The target is a DUF2794 domain-containing protein from Alphaproteobacteria.

Target sequence: MQLIKSKAINYNDKDKVFFSKKELQIILQLYSKQVSCGTCRDYSIDNIKKKAVFSFFKSTFDKPLFQIEKKKDAKNILSFQFNLTYKQKIIETNVSITKILRRLDKRFEFFNKNKKG

Starting nanobody (both chains are numbered sequentially): QVQLQESGGGTVQPGGSLKLSCSAAPESFSKFQVMGWFRQAPGQEREFVAGIFKIGNIPYYADSVKGRFTISRDNAMNAVYLQMNSVKAEDTAVYYCAAQPLGSGRFGPGYVDYWGQGTQVTVSS

Backbone model:
Amino acid sequence: MQLIKSKAINYNDKDKVFFSKKELQIILQLYSKQVSCGTCRDYSIDNIKKKAVFSFFKSTFDKPLFQIEKKKDAKNILSFQFNLTYKQKIIETNVSITKILRRLDKRFEFFNKNKKG
Amino acid sequence: QVQLQESGGGTVQPGGSLKLSCSAAPESFSKFQVMGWFRQAPGQEREFVAGIFKIGNIPYYADSVKGRFTISRDNAMNAVYLQMNSVKAEDTAVYYCAAQPLGSGRFGPGYVDYWGQGTQVTVSS
Repeated sequence: MQLIKSKAINYNDKDKVFFSKKELQIILQLYSKQVSCGTCRDYSIDNIKKKAVFSFFKSTFDKPLFQIEKKKDAKNILSFQFNLTYKQKIIETNVSITKILRRLDKRFEFFNKNKKG
Repeated sequence: QVQLQESGGGTVQPGGSLKLSCSAAPESFSKFQVMGWFRQAPGQEREFVAGIFKIGNIPYYADSVKGRFTISRDNAMNAVYLQMNSVKAEDTAVYYCAAQPLGSGRFGPGYVDYWGQGTQVTVSS
């Protein structure tokens, strides 16, 4: 049964995952904070291969510093899970975007304090 | 085809104020999910100044202008504004309005879909 879903996904962009309006609002508020304090200069939003990814960039042409990835929950296809990625390595997974954003906000605070050497 | 109409540039004394505006036709304006301002001083690369996301009406600023500049969005006038307060000599530049859809890319100078023609701001004593 799962192979049939995989085949359909390969041929159909309708299975793309998107951040909701509410999810985007809270992500963008955190991004705004990091631009204002000089930590981030750019972002990207990508909807590829059953995932939605918001990327935080320190510089426009660098690799992402952090990413938030939304995808369907492997254990419950009616719900979503979120990954927090630091330099292409997943450092947190949670079904709650709020918990992911709390963790990311703490990582930015730590990053910013150590930057003020 | 899409045109961003800038106005409000000019000469201002250090510590003074100036307001820039950028408008577009309603059908174009309604599709922009991010609008903002970049600036370019002679011999320098174009740099981000301020942006505003349509969703949530969330402004964001470069560190160098934070607390001095305010970006706002007026849907009735199909315009965004940059209120420049406490201006400094280093704010002298050509200011460019910029706009793009949200979900297709970045809001960096190489990724902006639409640029204004630029308006000169000169801070001189």

All structures and binding effects are computed predictions, and experiments might show otherwise.

Step 1 makes the binder changes V34I, Q100R and P109E. V34 (CDR1) grazes target Y43, P109 (CDR3) grazes target T60, and Q100 (CDR3) has no stable partner. When these changes enter the parent sequence, the best design so far, predicted binding is weakened. No reliable pose emerges, and the variant is dropped. Two new charges may disturb CDR3, but the sparse original contacts do not explain the loss.

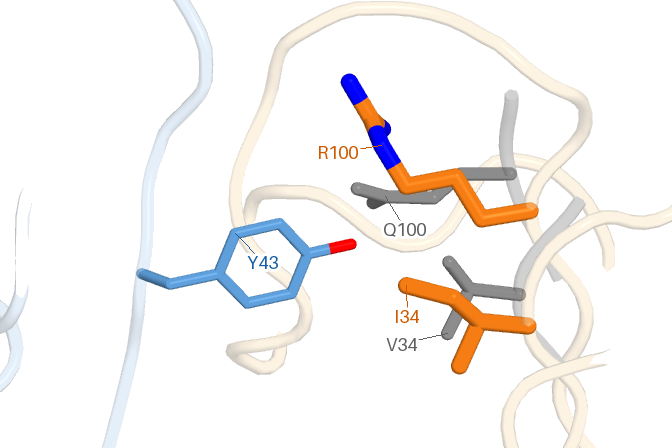
V34I and Q100R near target Y43, with old side chains in gray, new ones in orange and target residues in blue. Only one of the repeated predictions is pictured each time, with dashes for its possible hydrogen bonds; the text goes by what most predictions agree on, which may be fewer bonds.

Step 2 combines I58L, Y60H and R106E. In CDR2, I58 lies against target helix residues Q25, L28 and Q29, and Y60 against Y31, S32 and V35. In CDR3, R106 contacts target D42, S44 and F57 and hydrogen-bonds to the T60 backbone. Set against the parent sequence, the variant is predicted to be inferior. It cannot be placed with confidence and is discarded. Glutamate beside the acidic target D42 is a plausible cause, though the CDR2 changes may contribute.

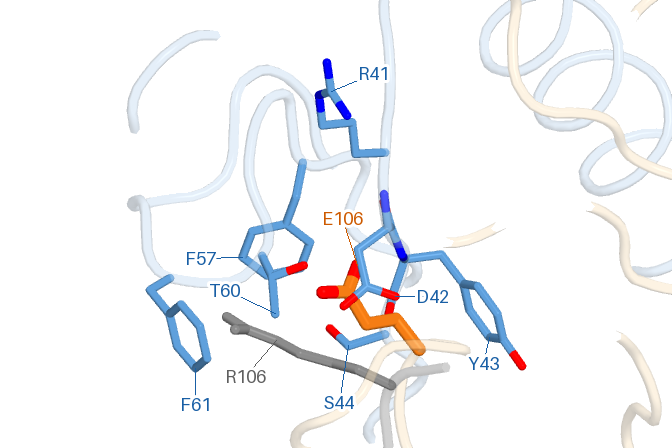
R106E, overlaid on the earlier pose, with target D42, S44, F57 and T60.

Step 3 introduces V34Y, I55N and G56D. V34 lightly touches target Y43; in CDR2, I55 rests on target L24 and Q25, and G56 brushes Q25. Here the changes lower predicted binding. The pose is uncertain, and none is kept. Polar residues may be poor partners for the helix surface around target L24, and tyrosine may be too large for binder position 34.

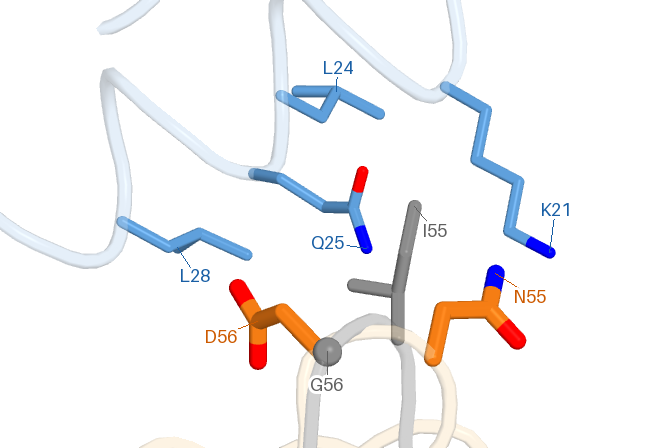
I55N and G56D, overlaid on the earlier pose, with target K21, L24, Q25 and L28.

Step 4 tests I58V, R106Y and F107L. I58 sits on the target helix, R106 reaches target D42, S44, F57 and T60, and F107 contacts target Y43 while its backbone bonds to D42. With these changes in the parent sequence, modelled binding is weakened. No dependable pose results, and they are rejected. Losing a positive charge near target D42 and an aromatic partner for Y43 could each matter.

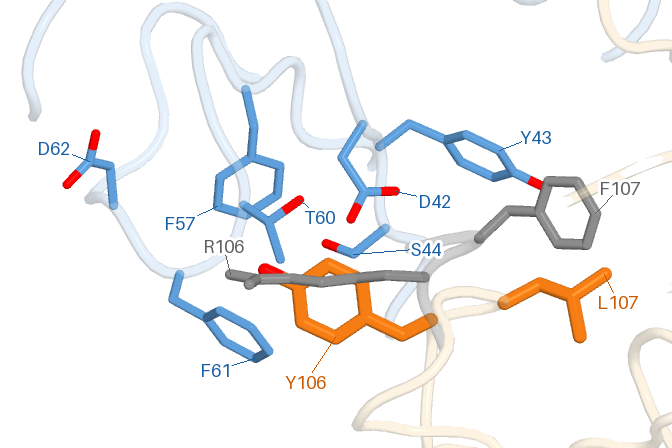
R106Y and F107L with target D42, Y43, S44, F57 and T60.

Step 5 brings in I55Q, G56T and Y111L. I55 covers target L24 and Q25, G56 skims Q25, and Y111 (CDR3) leans on target T60. Compared with the parent sequence, the variant is computed to bind less well. It lacks a trustworthy pose and is set aside. As in step 3, a polar residue replaces I55 and G56 gains a side chain, so either lost nonpolar packing or a strained CDR2 turn could be responsible.

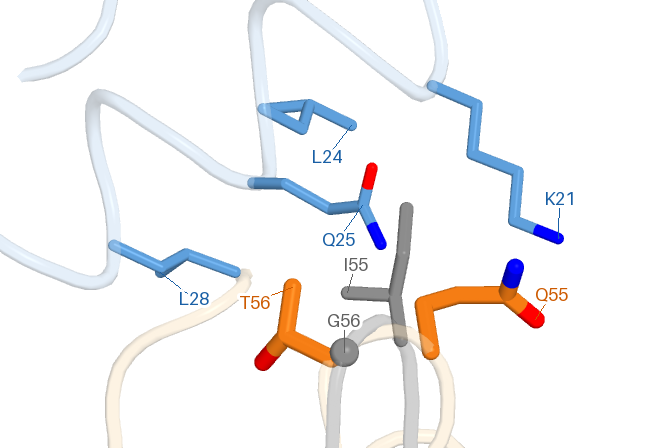
I55Q and G56T, overlaid on the earlier pose, with target L24, Q25 and L28.

Step 6 pairs P109F with G110S in CDR3. P109 only grazes target T60, and G110 has no consistent contact. Here the pair keeps predicted binding about steady, and the parent sequence is retained. The pose shifts: F109 packs against target V35 and R41 and makes backbone hydrogen bonds to R41 and D42, while S110 also bonds to D42. Binder F107 trades its backbone bond to target D42 for one to Y43. In the framework, F48 meets target V35 and K66 leaves target S36. The new contacts may be offset by the cost of repositioning.

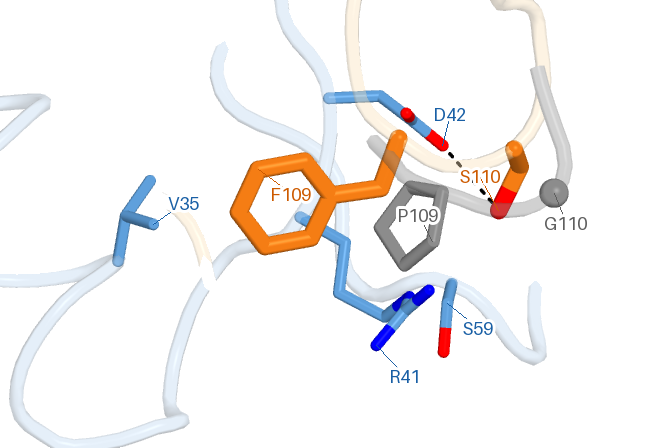
P109F and G110S, with the old binder overlaid on the new pose, beside target V35, R41 and D42.

Step 7 applies F53Y, G108D and Y111V. F53 (CDR2) nestles among target L28, Y31 and Y43, G108 brushes target D42 and T60, and Y111 rests on T60. When these changes are introduced, predicted binding is weakened. The model finds no convincing pose, and the parent sequence stands. A hydroxyl may fit badly in the nonpolar site around F53, and aspartate may be repelled by target D42.

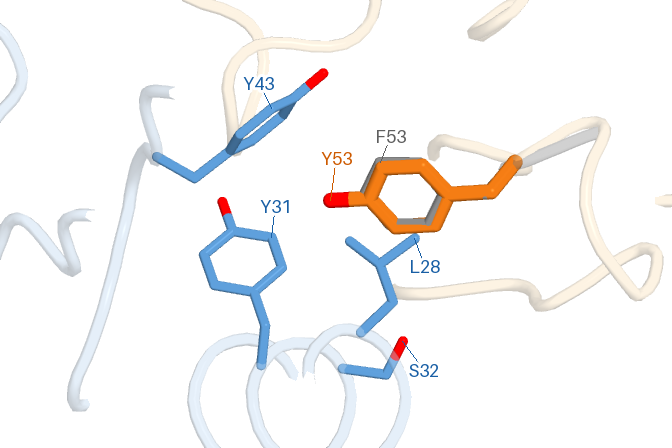
F53Y, overlaid on the earlier pose, with target L28, Y31 and Y43.

Step 8 joins Q33L with P109F. Q33 (CDR1) has no lasting contact, and P109 just reaches target T60. Set against the parent sequence, the variant is predicted to be superior, and it becomes the new parent. L33 packs against target Y43. F109 lies on target R41 and forms backbone hydrogen bonds with R41 and D42, the F107 backbone again switches from target D42 to Y43, and binder S104 bonds to the target N47 backbone. Removing proline frees a backbone amide, which probably helps CDR3 pair with the target strand. Since P109F is also in the level result of step 6, L33 may supply part of the gain, but neither change is tested alone.

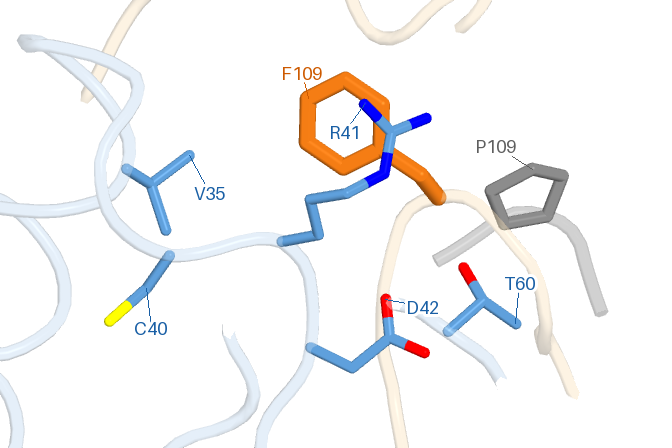
P109F, with the old binder overlaid on the new pose, beside target V35, R41, D42 and T60.

Step 9 makes F107I, G108R and F109E. F107 and F109 each pack on, and pair backbones with, a target strand residue, Y43 and R41 respectively; G108 grazes R41 and D42. Here the changes sharply lower predicted binding. No reliable pose remains, and the variant is abandoned. Removing both rings probably undermines the strand pairing, and arginine may crowd the space that glycine leaves open.

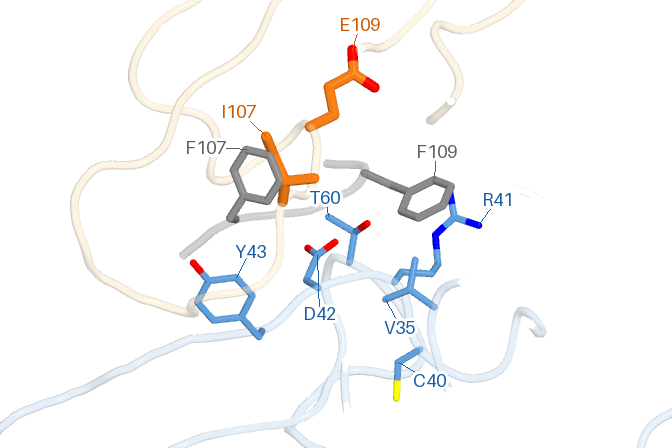
F109E and F107I, overlaid on the earlier pose, with target R41, D42 and Y43.

Step 10 tests G105I and F109W. G105 shares a backbone hydrogen bond with target I45, and F109 engages target R41 and D42. With both changes in the parent sequence, modelled binding is greatly weakened. The pose is unresolved, and neither is kept. Both add bulk where CDR3 runs close to the strand, so crowding is a reasonable inference.

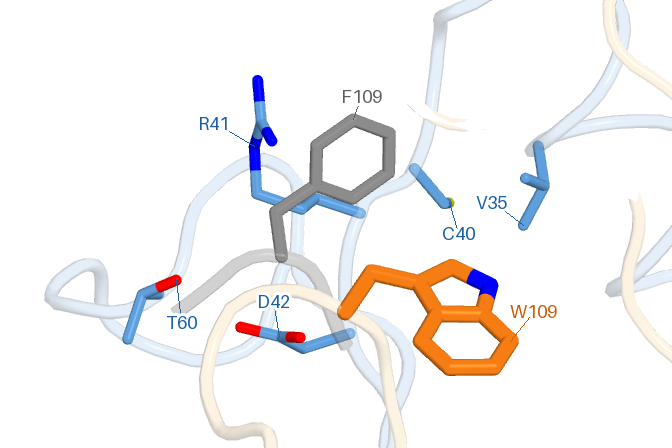
F109W with target V35, R41, D42 and T60.

Step 11 combines F53L, I58V and Y111F. F53 contacts target L28, Y31 and Y43, I58 contacts L28 and Q29, and Y111 now only skims D42. Against the parent sequence, the variant's predicted binding is inferior, and it is not adopted. In a shifted pose, L53 touches target L28 and I45, V58 slides toward target K21, L24 and Q25, and F111 meets target D42 and T60. Binder Y60 moves onto target L28 and Y43, while binder L33 and I55 lose their packing. The smaller CDR2 side chains may no longer hold the binder in register along the helix.

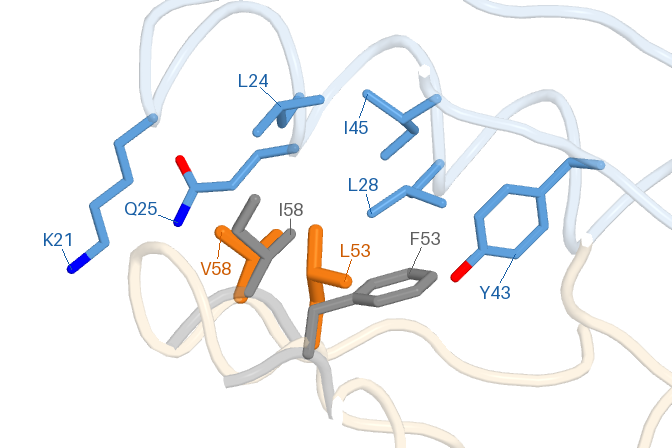
I58V and F53L, with the old binder overlaid on the new pose, beside target L24, L28, Y43 and I45.

Step 12 introduces L102Y, G110S and Y111K, all in CDR3. L102 has no stable partner, G110 grazes target D42 and T60, and Y111 grazes D42. Here the changes greatly raise predicted binding, and the variant becomes the parent sequence. Y102 packs against target F18, L24 and I45. S110 hydrogen-bonds to target D42 through backbone and side chain and rests on T60, whereas K111 scarcely reaches D42. Covering a new hydrophobic patch and satisfying the carboxylate probably outweigh the loss of the S104 and G105 hydrogen bonds and of the R106 contact with target S44.

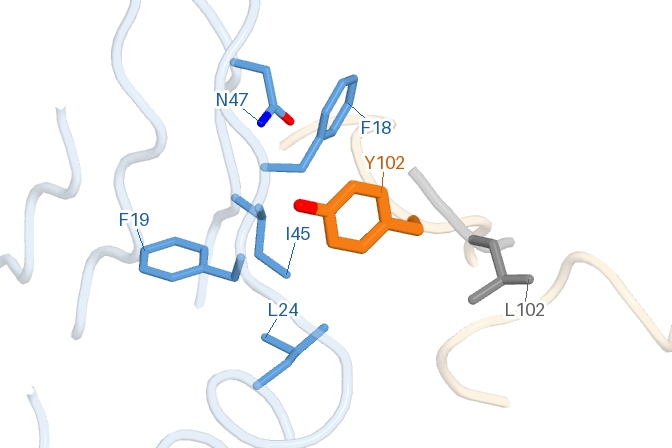
L102Y with target F18, L24 and I45.

Step 13 applies F53S, I58T and F109D. F53 sits among target L28, Y31 and Y43, I58 lies on L28 and Q29, and F109 is paired with R41 and D42. When these changes are introduced, predicted binding is severely weakened. No credible pose is found, and the variant is dropped. Small polar residues probably leave the helix poorly covered, and aspartate brings negative charge near target D42.

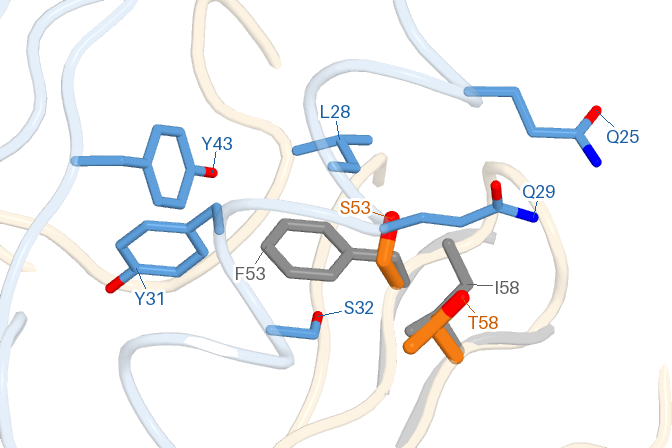
I58T and F53S, overlaid on the earlier pose, with target L28, Q29, Y31 and Y43.

Step 14 makes S28I and F32L in CDR1 and K54R in CDR2. None of the original residues contacts the target consistently. Compared with the parent sequence, the variant is computed to be inferior, and it is discarded. The new residues make no steady contact either, so the interface does not explain the result; an effect on loop shape is possible.

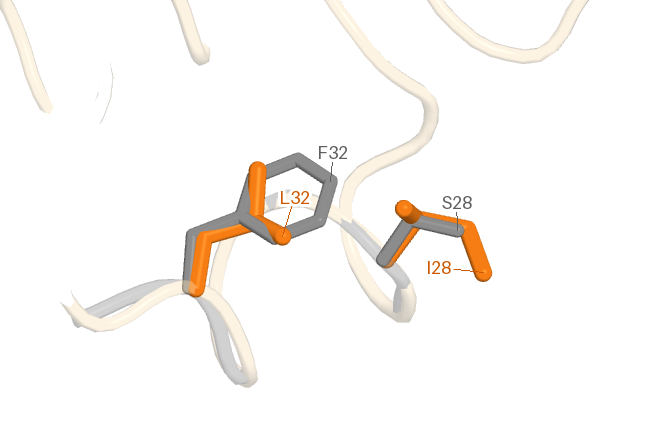
S28I and F32L, with the old binder overlaid on the new pose and no target residue close enough to draw.

Step 15 pairs Y60F with G103P. Y60 lies against target Y31, S32 and V35, and G103 (CDR3) brushes target I45 and N47. Here the pair markedly lowers predicted binding and is rejected. Both new residues keep those contacts, but binder F109 loses its backbone bond with target R41. Proline may distort CDR3, although a role for the missing tyrosine hydroxyl cannot be excluded.

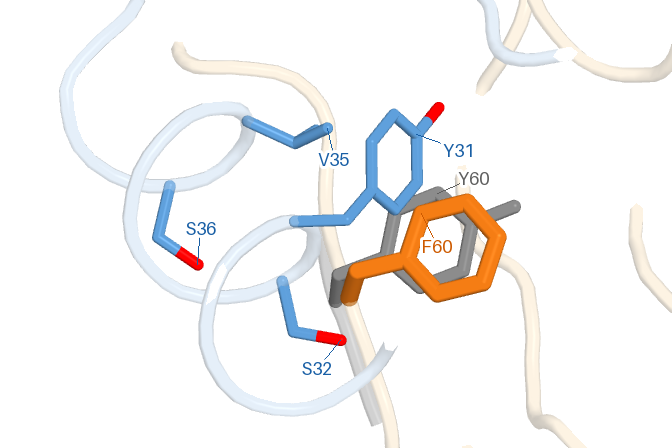
Y60F with target Y31, S32, V35 and S36.

Step 16 makes the reversions Y102L and S110G. Y102 covers target F18, L24 and I45, and S110 engages target D42 and T60. With these changes in the parent sequence, predicted binding is greatly weakened, so the parent is kept. L102 has no steady contact, and G110 merely grazes target D42. Binder R106, F107 and F109 also lose hydrogen bonds to the backbones of target S59, Y43 and R41, respectively. Because K111 is still present, the gain of step 12 appears to depend on Y102, S110 or both, perhaps partly because they steady the whole loop.

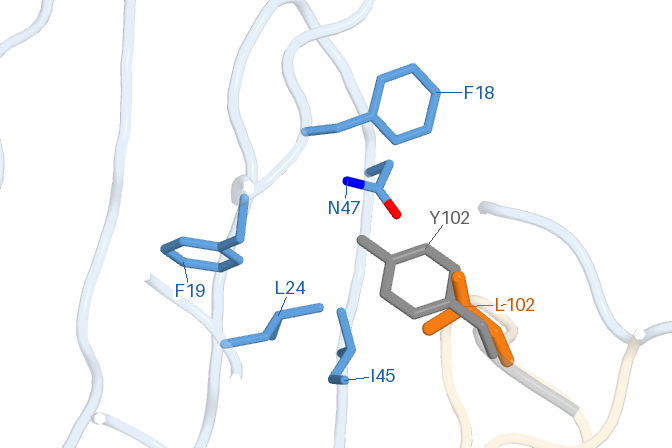
Y102L with target F18, L24 and I45.

The best design overall is that of step 12, carrying Q33L, L102Y, P109F, G110S and Y111K. It is predicted to bind far better than the starting nanobody, with moderate confidence in the modelled interface.

Final sequence: QVQLQESGGGTVQPGGSLKLSCSAAPESFSKFLVMGWFRQAPGQEREFVAGIFKIGNIPYYADSVKGRFTISRDNAMNAVYLQMNSVKAEDTAVYYCAAQPYGSGRFGFSKVDYWGQGTQVTVSS

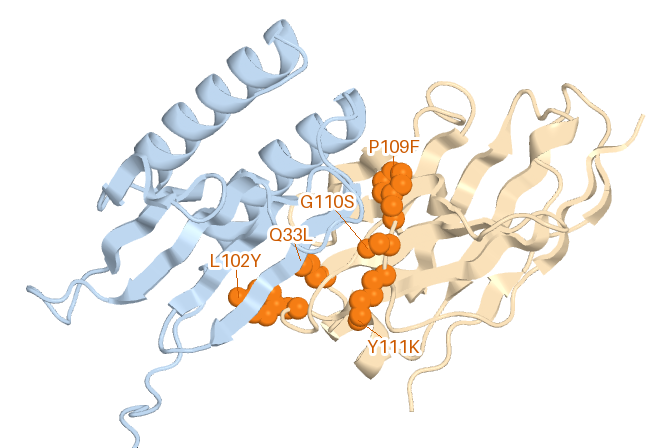
The final complex, with the target in pale blue, the binder in pale orange and side chains that differ from the start as orange spheres.

The predictions favor a binder that covers the target helix with large nonpolar side chains and runs CDR3 along the neighboring strand. On the helix, this means binder F53 against target L28, Y31 and Y43, I55 and I58 along target K21 to Q29, and Y60 over target Y31, S32 and V35. Binder L33 and V34 add nonpolar packing on target Y43, and the aromatic Y102 covers target F18, L24 and I45. On the strand, the models favor phenylalanine at binder positions 107 and 109, with backbones paired to target Y43 and R41. Target D42 is best served by a positive charge and hydrogen-bond donors: binder R106 forms a salt bridge with it while bonding to the target S59 and F61 backbones, and S110 supplies a small polar partner.

The predictions disfavor acidic residues at binder positions 106, 108 and 109, smaller or more polar residues on the CDR2 face, tryptophan at 109, and replacement of glycines 56, 103, 105 and 108. Every step alters several residues, so these preferences rest on combinations of changes and are less certain for any single position.